# Side-chain swaps in an antibody Fv directed at SD3-1

The target was taken from SD3-1, a G-type lectin S-receptor-like serine/threonine-protein kinase of Arabidopsis thaliana.

Target sequence: EIQLGSKLVVGENTLWVSNNGDFALGFFNPPGLLNRFSIGIWFNSNSIPYDQRKVVWVAGAGVVVSDNSSYFELTRNGELVLFDSLLGVPVWNSKTNRFSVSSALLRDDGNLVLLKDREEIVWQSFG

Starting Fv: VH: QVQLQESGPGLVKPSQTLSLTCSFSGFSFSTSGYYVGWIRQPSGKGLEWLAHIYYSGVTTYNPSLKSRLTISKDTSKNQVSLKITSVTAADTAVYFCARIRHDWDRGYTAMDVWGQGTLVTVSS VL: DIQMTQSTSSLSASVGDRVTITCRASQSISNYLSWYQQKPGKAVKLLIYDASNLETGVPSRFSGSGSGTDYTLTISSLQQEDFATYFCQQENNHPLTFGQGTKLEIK

Folding the sequences together gives this model.
């Protein structure tokens, strides 16, 4: 479902969503930080109170980027990359450039997976 | 209908601990993306942020004052408290509490509701 | 720490005037800036957040603009109730810091 070259950018309010809509992957601001954003997966419901929105996974164990058009990308070589545009460097990647990744999928159980040939799991967030 | 009200001692002697309470109504500190924070203003001077606290208990302090400050919450009473230890005349100010809006994906946005302020004088 | 400077501490103006108040940050703050109005005996009121977004319930004669280090608050046609002190505040980095204020007085 998520194609190579797909990108999320801080401030654009875009999400990667599971097929049944139950989980979302996107940027969020960890409490207590200013102008700092992590990529996380959380249960996606309009009716969940803010304090009950629970992040089930965070990229790089909670590394953060600034709000200077920083982004999270599934690159054309099959890596997930979290890039801090203010610093001009990646702060985390999935290290999957040699895995022949064809796409990614946020599954209905909240697991983000990278797929070879659109079917074989070669990386997963729950791993 | 959101309201915040500060209460404090009015007068505190030097070297004592200043205790302030913010009582609020019209929102749930447990269900919406808010902090509650403290700001002070010495007479005829600018505003100085002191600390804020999130529902989860995450706290942040002004680094210049951190060793003397403690912020805490009592969610069942809709209250947030601030203590400042070892006060001096420099701590004389009007003290405000404020609600701070936090959006999940945009972060901290603004102090959207303030209390009226309470004057605290540090004098022998 | 990010210092916020309001170069004008006091302005005199008349009802109906267009008024501009400026605020400069010591480094880029990426539009993490709010404007507040303070009147004696009243709670501080939020006017503008994220540099340019008008807070709900604030009259449309107030607007904010700017980017990087330079920000402005504009009142397009001054009303009697607008005589107050105005503060900018950055939320890009801790500690949160305010400008020293600009007092708008009736002429």
């Amino acid at each position: 479902e998520i194609q190579l070259g797909s990108k999320l950018v801080v401030g654009e309010n875009t999400l990667w969503v599971s097929n049944n809509g139950d989980f979302a992957l996107g940027f969020f601001n960890p409490p207590g930080l200013l102008n700092r954003f992590s990529i996380g997966i959380w249960f996606n419901s309009n009716s969940i109170p803010y304090d009950q929105r629970k992040v089930v996974w965070v990229a790089g164990a909670g590394v953060v980027v600034s709000d200077n058009s920083s982004y999270f990308e599934l690159t054309r070589n099959g890596e997930l990359v979290l890039f801090d545009s203010l610093l001009g460097v990646p702060v985390w990647n999935s290290k999957t450039n040699r895995f022949s990744v064809s796409s990614a999928l946020l599954r209905d159980d909240g697991n983000l997976v990278l797929l070879k040939d659109r079917e074989e799991i070669v990386w997963q967030s729950f791993g | 209908q959101v309201q915040l009200q500060e209460s404090g001692p009015g007068l505190v002697k030097p070297s004592q601990t200043l205790s302030l309470t913010c009582s609020f109504s019209g929102f749930s500190f447990s269900t919406s993306g808010y902090y509650v924070g403290w700001i002070r203003q010495p007479s005829g001077k600018g505003l100085e942020w002191l600390a804020h606290i999130y529902y989860s208990g995450v706290t942040t302090y002004n680094p210049s004052l951190k060793s003397r400050l403690t912020i805490s919450k009592d969610t069942s009473k809709n209250q947030v408290s601030l203590k400042i230890t070892s006060v001096t005349a420099a701590d004389t100010a009007v003290y405000f509490c404020a609600r701070i809006r936090h959006d999940w994906d945009r972060g901290y946005t603004a102090m959207d509701v303030w209390g009226q302020g309470t004057l605290v004088t540090v004098s022998s | 720490d990010i210092q916020m400077t309001q170069s004008t501490s006091s302005l005199s103006a008349s009802v109906g005037d267009r008024v501009t108040i400026t605020c400069r940050a010591s480094q880029s703050i990426s539009n993490y800036l709010s404007w507040y109005q303070q009147k004696p005996g009243k709670a501080v009121k939020l006017l503008i957040y994220d540099a340019s977004n008008l807070e709900t319930g604030v009259p449309s004669r107030f607007s904010g603009s700017g980017s990087g280090t330079d920000y402005t608050l504009t009142i397009s046609s001054l009303q009697q109730e607008d005589f107050a002190t105005y503060f900018c505040q950055q939320e890009n980095n801790h500690p949160l810091t305010f400008g020293q204020g600009t007092k708008l007085e009736i002429k």

The site centred on a target loop running from Asn29 to Asn35. Nearby, the target's Phe28, Trp42, Tyr50 and Val55 formed a hydrophobic patch, against which the binder laid VH Trp104 of CDR-H3. VH Tyr54 and Val58 met target Pro31, while VL contacted target Leu34, Asn35 and Asp67.

Binder residues are labelled VH or VL, and numbering is sequential along each chain. All structures and outcomes came from prediction, and binding was never measured. Each step altered the best design so far, called the template.

## Isoleucine in place of VH Val58, asparagine in place of VH Thr60

Isoleucine in place of VH Val58, with asparagine in place of VH Thr60, was predicted to be helpful. Isoleucine kept valine's packing against target Pro31. Threonine had only grazed target Gly32, whereas asparagine rested against it and hydrogen-bonded to its backbone. The longer amide plausibly reached a backbone left accessible by glycine, although neither swap was tested alone. Both entered the template.

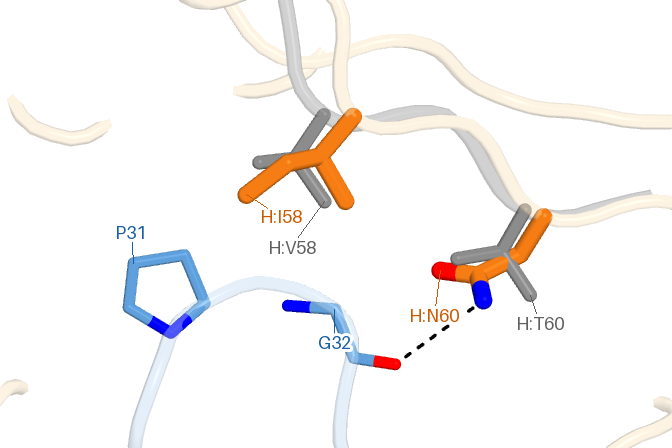
Isoleucine in place of VH Val58 and asparagine in place of VH Thr60, with old side chains gray, new ones orange, and target Pro31 and Gly32 blue. In every panel, a dashed line is a polar contact in that particular model; only those that persist from model to model count as bonds in the text.

## Glutamate in place of VH Tyr35, valine in place of VH Ile58

Glutamate in place of VH Tyr35, with valine in place of VH Ile58, gave a far poorer predicted binder. Tyrosine had hydrogen-bonded to the backbone of target Gly32, and isoleucine had met Pro31. The variant could not be placed reliably on the target, so its contacts were unknown. Since valine had served in the starting design, glutamate was the likelier cause. Neither swap was kept.

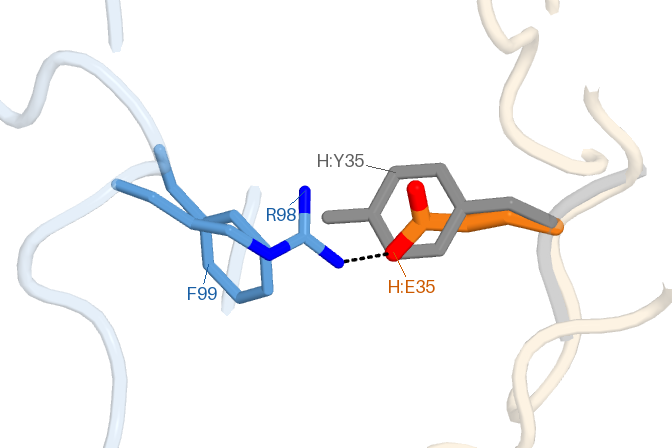
Glutamate in place of VH Tyr35, with the old binder laid onto the new pose and target Arg98 and Phe99 drawn.

## Valine in place of VH Ile58, aspartate in place of VH Gly107

With valine in place of VH Ile58 and aspartate in place of VH Gly107, predicted affinity decreased sharply. Isoleucine had contacted target Pro31, and glycine had lain just within reach of Asn29 and Phe37. No trustworthy arrangement emerged for the variant. A charged side chain may have crowded the site or reshaped CDR-H3, but its effect was not isolated. The template stood.

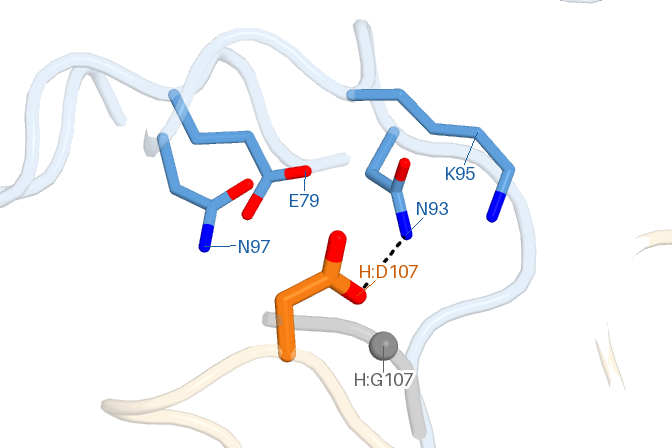
Aspartate in place of VH Gly107, with the old binder superimposed on the new pose and target Glu79, Asn93, Lys95 and Asn97 drawn.

## Serine in place of VH Tyr35

Serine in place of VH Tyr35 was predicted to be severely damaging and was discarded. The complex was again too uncertain to interpret, but here a single swap was responsible. Serine has a hydroxyl without tyrosine's reach or bulk, suggesting that the ring was needed to fill space and carry that group to target Gly32.

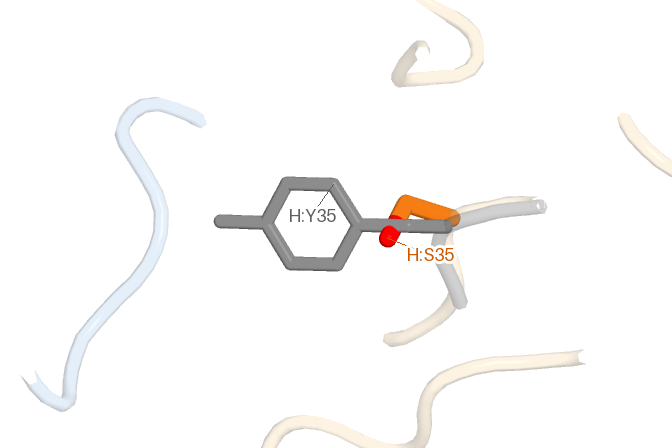
Serine in place of VH Tyr35, with the old binder laid onto the new pose and no target residue close enough to draw.

## Serine in place of VH Gly33

Serine in place of VH Gly33 was expected to reduce affinity greatly. Glycine had only brushed target Tyr50 and Asp51, and the variant had no dependable pose, so contacts did not explain the loss. CDR-H1 may have required a backbone conformation that glycine adopts most easily. Glycine was retained.

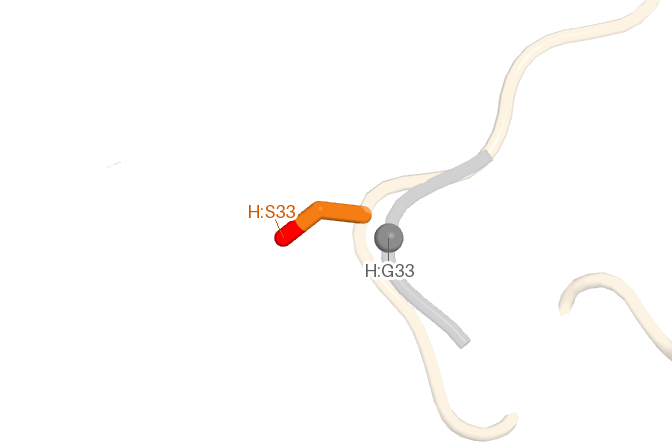
Serine in place of VH Gly33, with the old binder overlaid on the new pose and no target residue near enough to show.

## Phenylalanine in place of VH Asp105

Phenylalanine in place of VH Asp105 was expected to enhance affinity greatly. Aspartate had made marginal contact with target Asn13, Phe27, Phe37 and Arg53. Phenylalanine packed against Asn13, Trp42 and Tyr50, and its ring probably suited this aromatic surface better than a carboxylate, which is costly to strip of water. Neighbouring VH Trp104 lost its backbone hydrogen bond to target Tyr50 and its packing against Arg53, apparently a small price. This variant became the template.

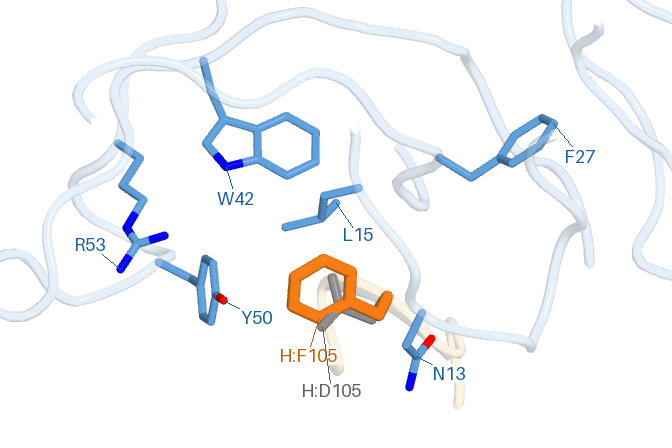
Phenylalanine in place of VH Asp105, among target Asn13, Leu15, Phe27, Trp42, Tyr50 and Arg53.

## Arginine in place of VL Glu91

Arginine in place of VL Glu91 was predicted to be harmless but no improvement. Glutamate had scarcely reached target Leu34, while arginine hydrogen-bonded to target Asn35 through both backbone and side chain. Some packing was gained elsewhere, but VL Asn92 lost its own bond to Asn35, and VH His102 stopped packing against target Asn29. Gains and losses may have cancelled, and the swap was not kept.

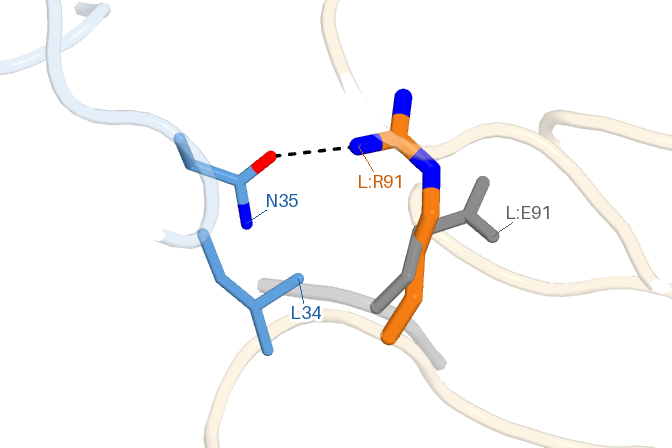
Arginine in place of VL Glu91, beside target Leu34 and Asn35.

## Tyrosine in place of VL Glu91

With tyrosine in place of VL Glu91, predicted affinity increased slightly. Like glutamate, tyrosine only skimmed target Leu34, so the benefit was probably indirect. VH Tyr108 now packed against that leucine and VH Tyr55 against target Asp51, although VH His102 lost its packing against target Asn29. The swap was carried forward.

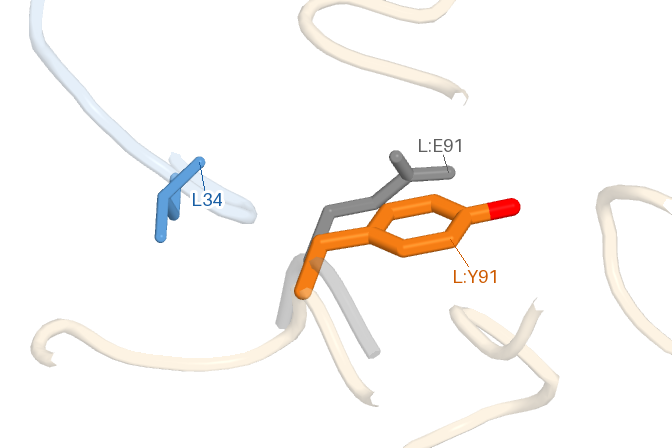
Tyrosine in place of VL Glu91, beside target Leu34.

## Threonine in place of VL Asn92, phenylalanine in place of VL His94

Threonine in place of VL Asn92, with phenylalanine in place of VL His94, was predicted to be tolerated, with no net gain. Threonine gave up the hydrogen bond to target Asn35. Phenylalanine preserved packing against Leu34 but could not reproduce the bond that histidine made to the Gly32 backbone in this template. New contacts, including a bond from the VH Thr31 backbone to target Gln52, may have compensated. The template was unchanged.

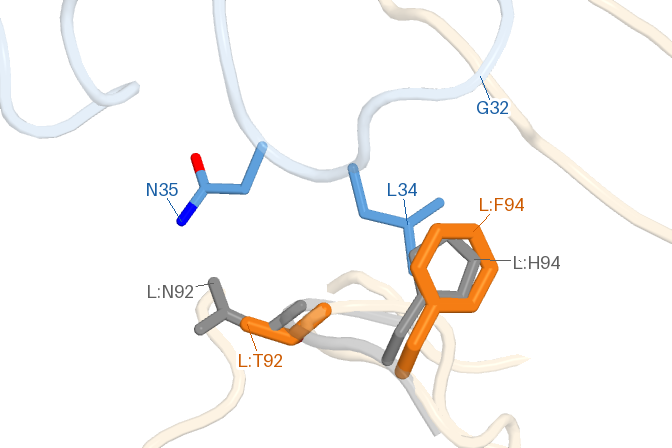
Phenylalanine in place of VL His94 and threonine in place of VL Asn92, with target Gly32, Leu34 and Asn35.

## Lysine in place of VH Tyr55, asparagine in place of VL His94

Lysine in place of VH Tyr55 and asparagine in place of VL His94 made a slightly poorer predicted binder. Lysine exchanged tyrosine's packing against target Asp51 for a salt bridge. Asparagine lost the bond to target Gly32 and most of the contact with Leu34. Salt bridges often yield little where water competes, and this one may not have repaid the loss of two rings. Both swaps were dropped.

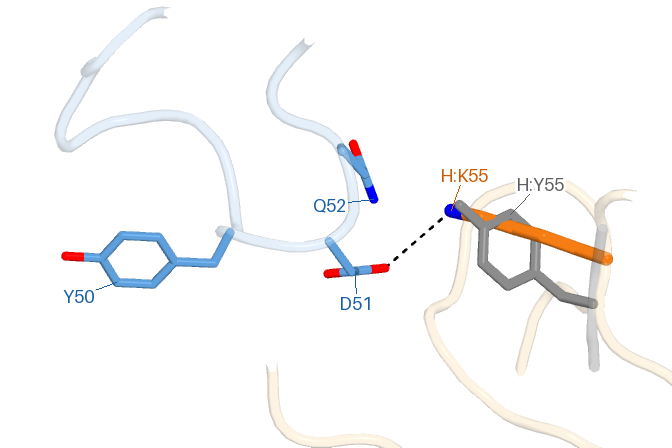
Lysine in place of VH Tyr55, near target Tyr50, Asp51 and Gln52.

## Tyrosine in place of VH Gly33, threonine in place of VH Gly107

Tyrosine in place of VH Gly33, together with threonine in place of VH Gly107, was predicted to be very harmful. The glycines had hardly touched the target. Tyrosine now met target Pro49, Asp51 and Gln52, while threonine packed against Leu34 and hydrogen-bonded to Asn29 and the Asn35 backbone. However, VH Tyr55, Asn60 and Tyr108 all lost packing contacts. The added side chains may have strained their loops or displaced neighbours, in keeping with the earlier swaps at these positions. The pair was rejected.

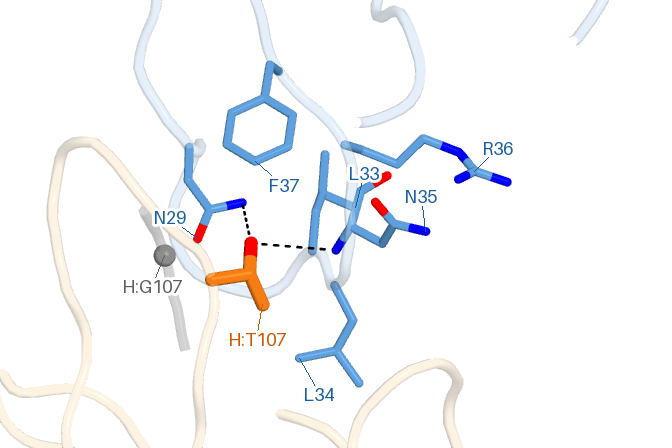
Threonine in place of VH Gly107, with target Asn29 and Leu33 through Phe37.

## Tyrosine in place of VH His102 and of VL His94

Tyrosine in place of both VH His102 and VL His94 was predicted to be advantageous. VH Tyr102 kept histidine's bond to the target Asn29 backbone and its contact with Pro31. It lost bonds to Tyr50 and the Asn29 side chain but gained packing against Asn29.

VL Tyr94 retained the bond to target Gly32 and the contact with Leu34, and it packed against Gly32, as VH Tyr35 now did too. The larger rings seemed to cover the loop more fully while still bonding to its backbone, though their contributions could not be separated. Both joined the template.

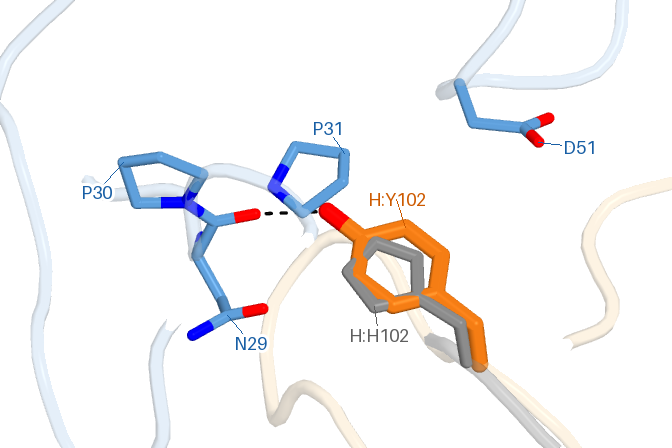
Tyrosine in place of VH His102, with target Asn29, Pro30, Pro31 and Asp51.

## Leucine in place of VH Phe105

Leucine in place of VH Phe105 was expected to reduce affinity. In this template, phenylalanine lay against target Leu15, Trp42 and Tyr50, whereas leucine met Asn13 and Trp42. New contacts from VH Ser32 and Tyr55 did not make up the difference. Hydrophobicity alone thus seemed insufficient, with a broad, flat ring better able to span the patch. Phenylalanine stayed.

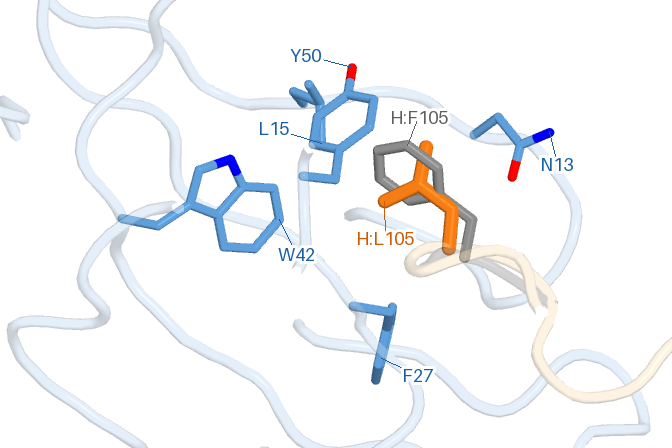
Leucine in place of VH Phe105, among target Asn13, Leu15, Phe27, Trp42 and Tyr50.

## Histidine in place of VH Tyr55

Histidine in place of VH Tyr55 left predicted affinity essentially unchanged. Tyrosine had by now only grazed target Asp51 and Gln52, and histidine formed a hydrogen bond to Asp51. Packing shifted elsewhere, with gains at VH Ser32 and VL Asn92 and a loss at VH Tyr35. As in the step with lysine, a polar contact to Asp51 brought no evident benefit, and the swap was not adopted.

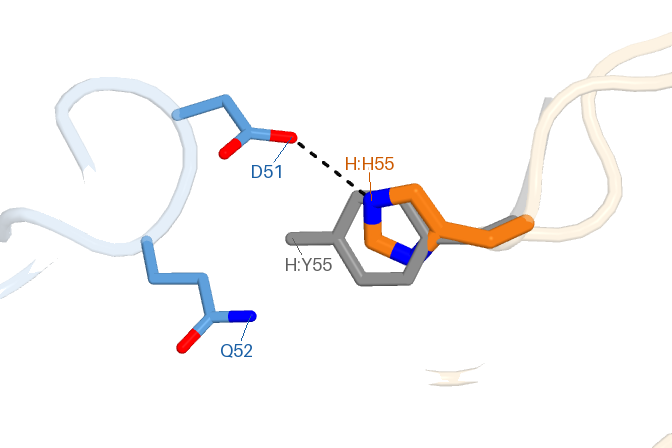
Histidine in place of VH Tyr55, beside target Asp51 and Gln52.

## The swaps carried forward

The best design overall, a far better predicted binder than the start, combined VH Ile58, Asn60, Tyr102 and Phe105 with VL Tyr91 and Tyr94.

Final Fv: VH: QVQLQESGPGLVKPSQTLSLTCSFSGFSFSTSGYYVGWIRQPSGKGLEWLAHIYYSGITNYNPSLKSRLTISKDTSKNQVSLKITSVTAADTAVYFCARIRYDWFRGYTAMDVWGQGTLVTVSS VL: DIQMTQSTSSLSASVGDRVTITCRASQSISNYLSWYQQKPGKAVKLLIYDASNLETGVPSRFSGSGSGTDYTLTISSLQQEDFATYFCQQYNNYPLTFGQGTKLEIK

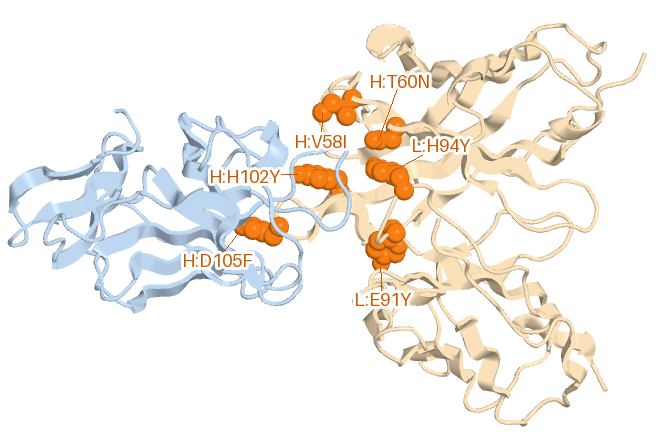
The whole final complex, with the target pale blue, the binder pale orange and the side chains that differ from the start as orange spheres.

## What the predictions favored

At the target's hydrophobic patch, the predictions favored large aromatic side chains. VH Trp104, never varied, made broad contact there, and phenylalanine at VH 105 outperformed both aspartate and leucine.

Along the target loop, they favored side chains that could both pack and hydrogen-bond to backbone: VH Tyr102 at target Asn29, and VH Tyr35, VH Asn60 and VL Tyr94 at Gly32. VH Tyr54 and Ile58 covered target Pro31, and VH Tyr108 covered Leu34. Target Asp67 received a salt bridge from VH Arg106 and a hydrogen bond from VL Tyr32, neither tested by a swap.

The predictions argued against a small or acidic residue at VH 35 and against replacing VH Gly33. The same probably held for VH Gly107, although it was changed only in pairs. VH 55 and VL 91 were more permissive, but new polar contacts from them to target Asp51 or Asn35 did not raise predicted affinity.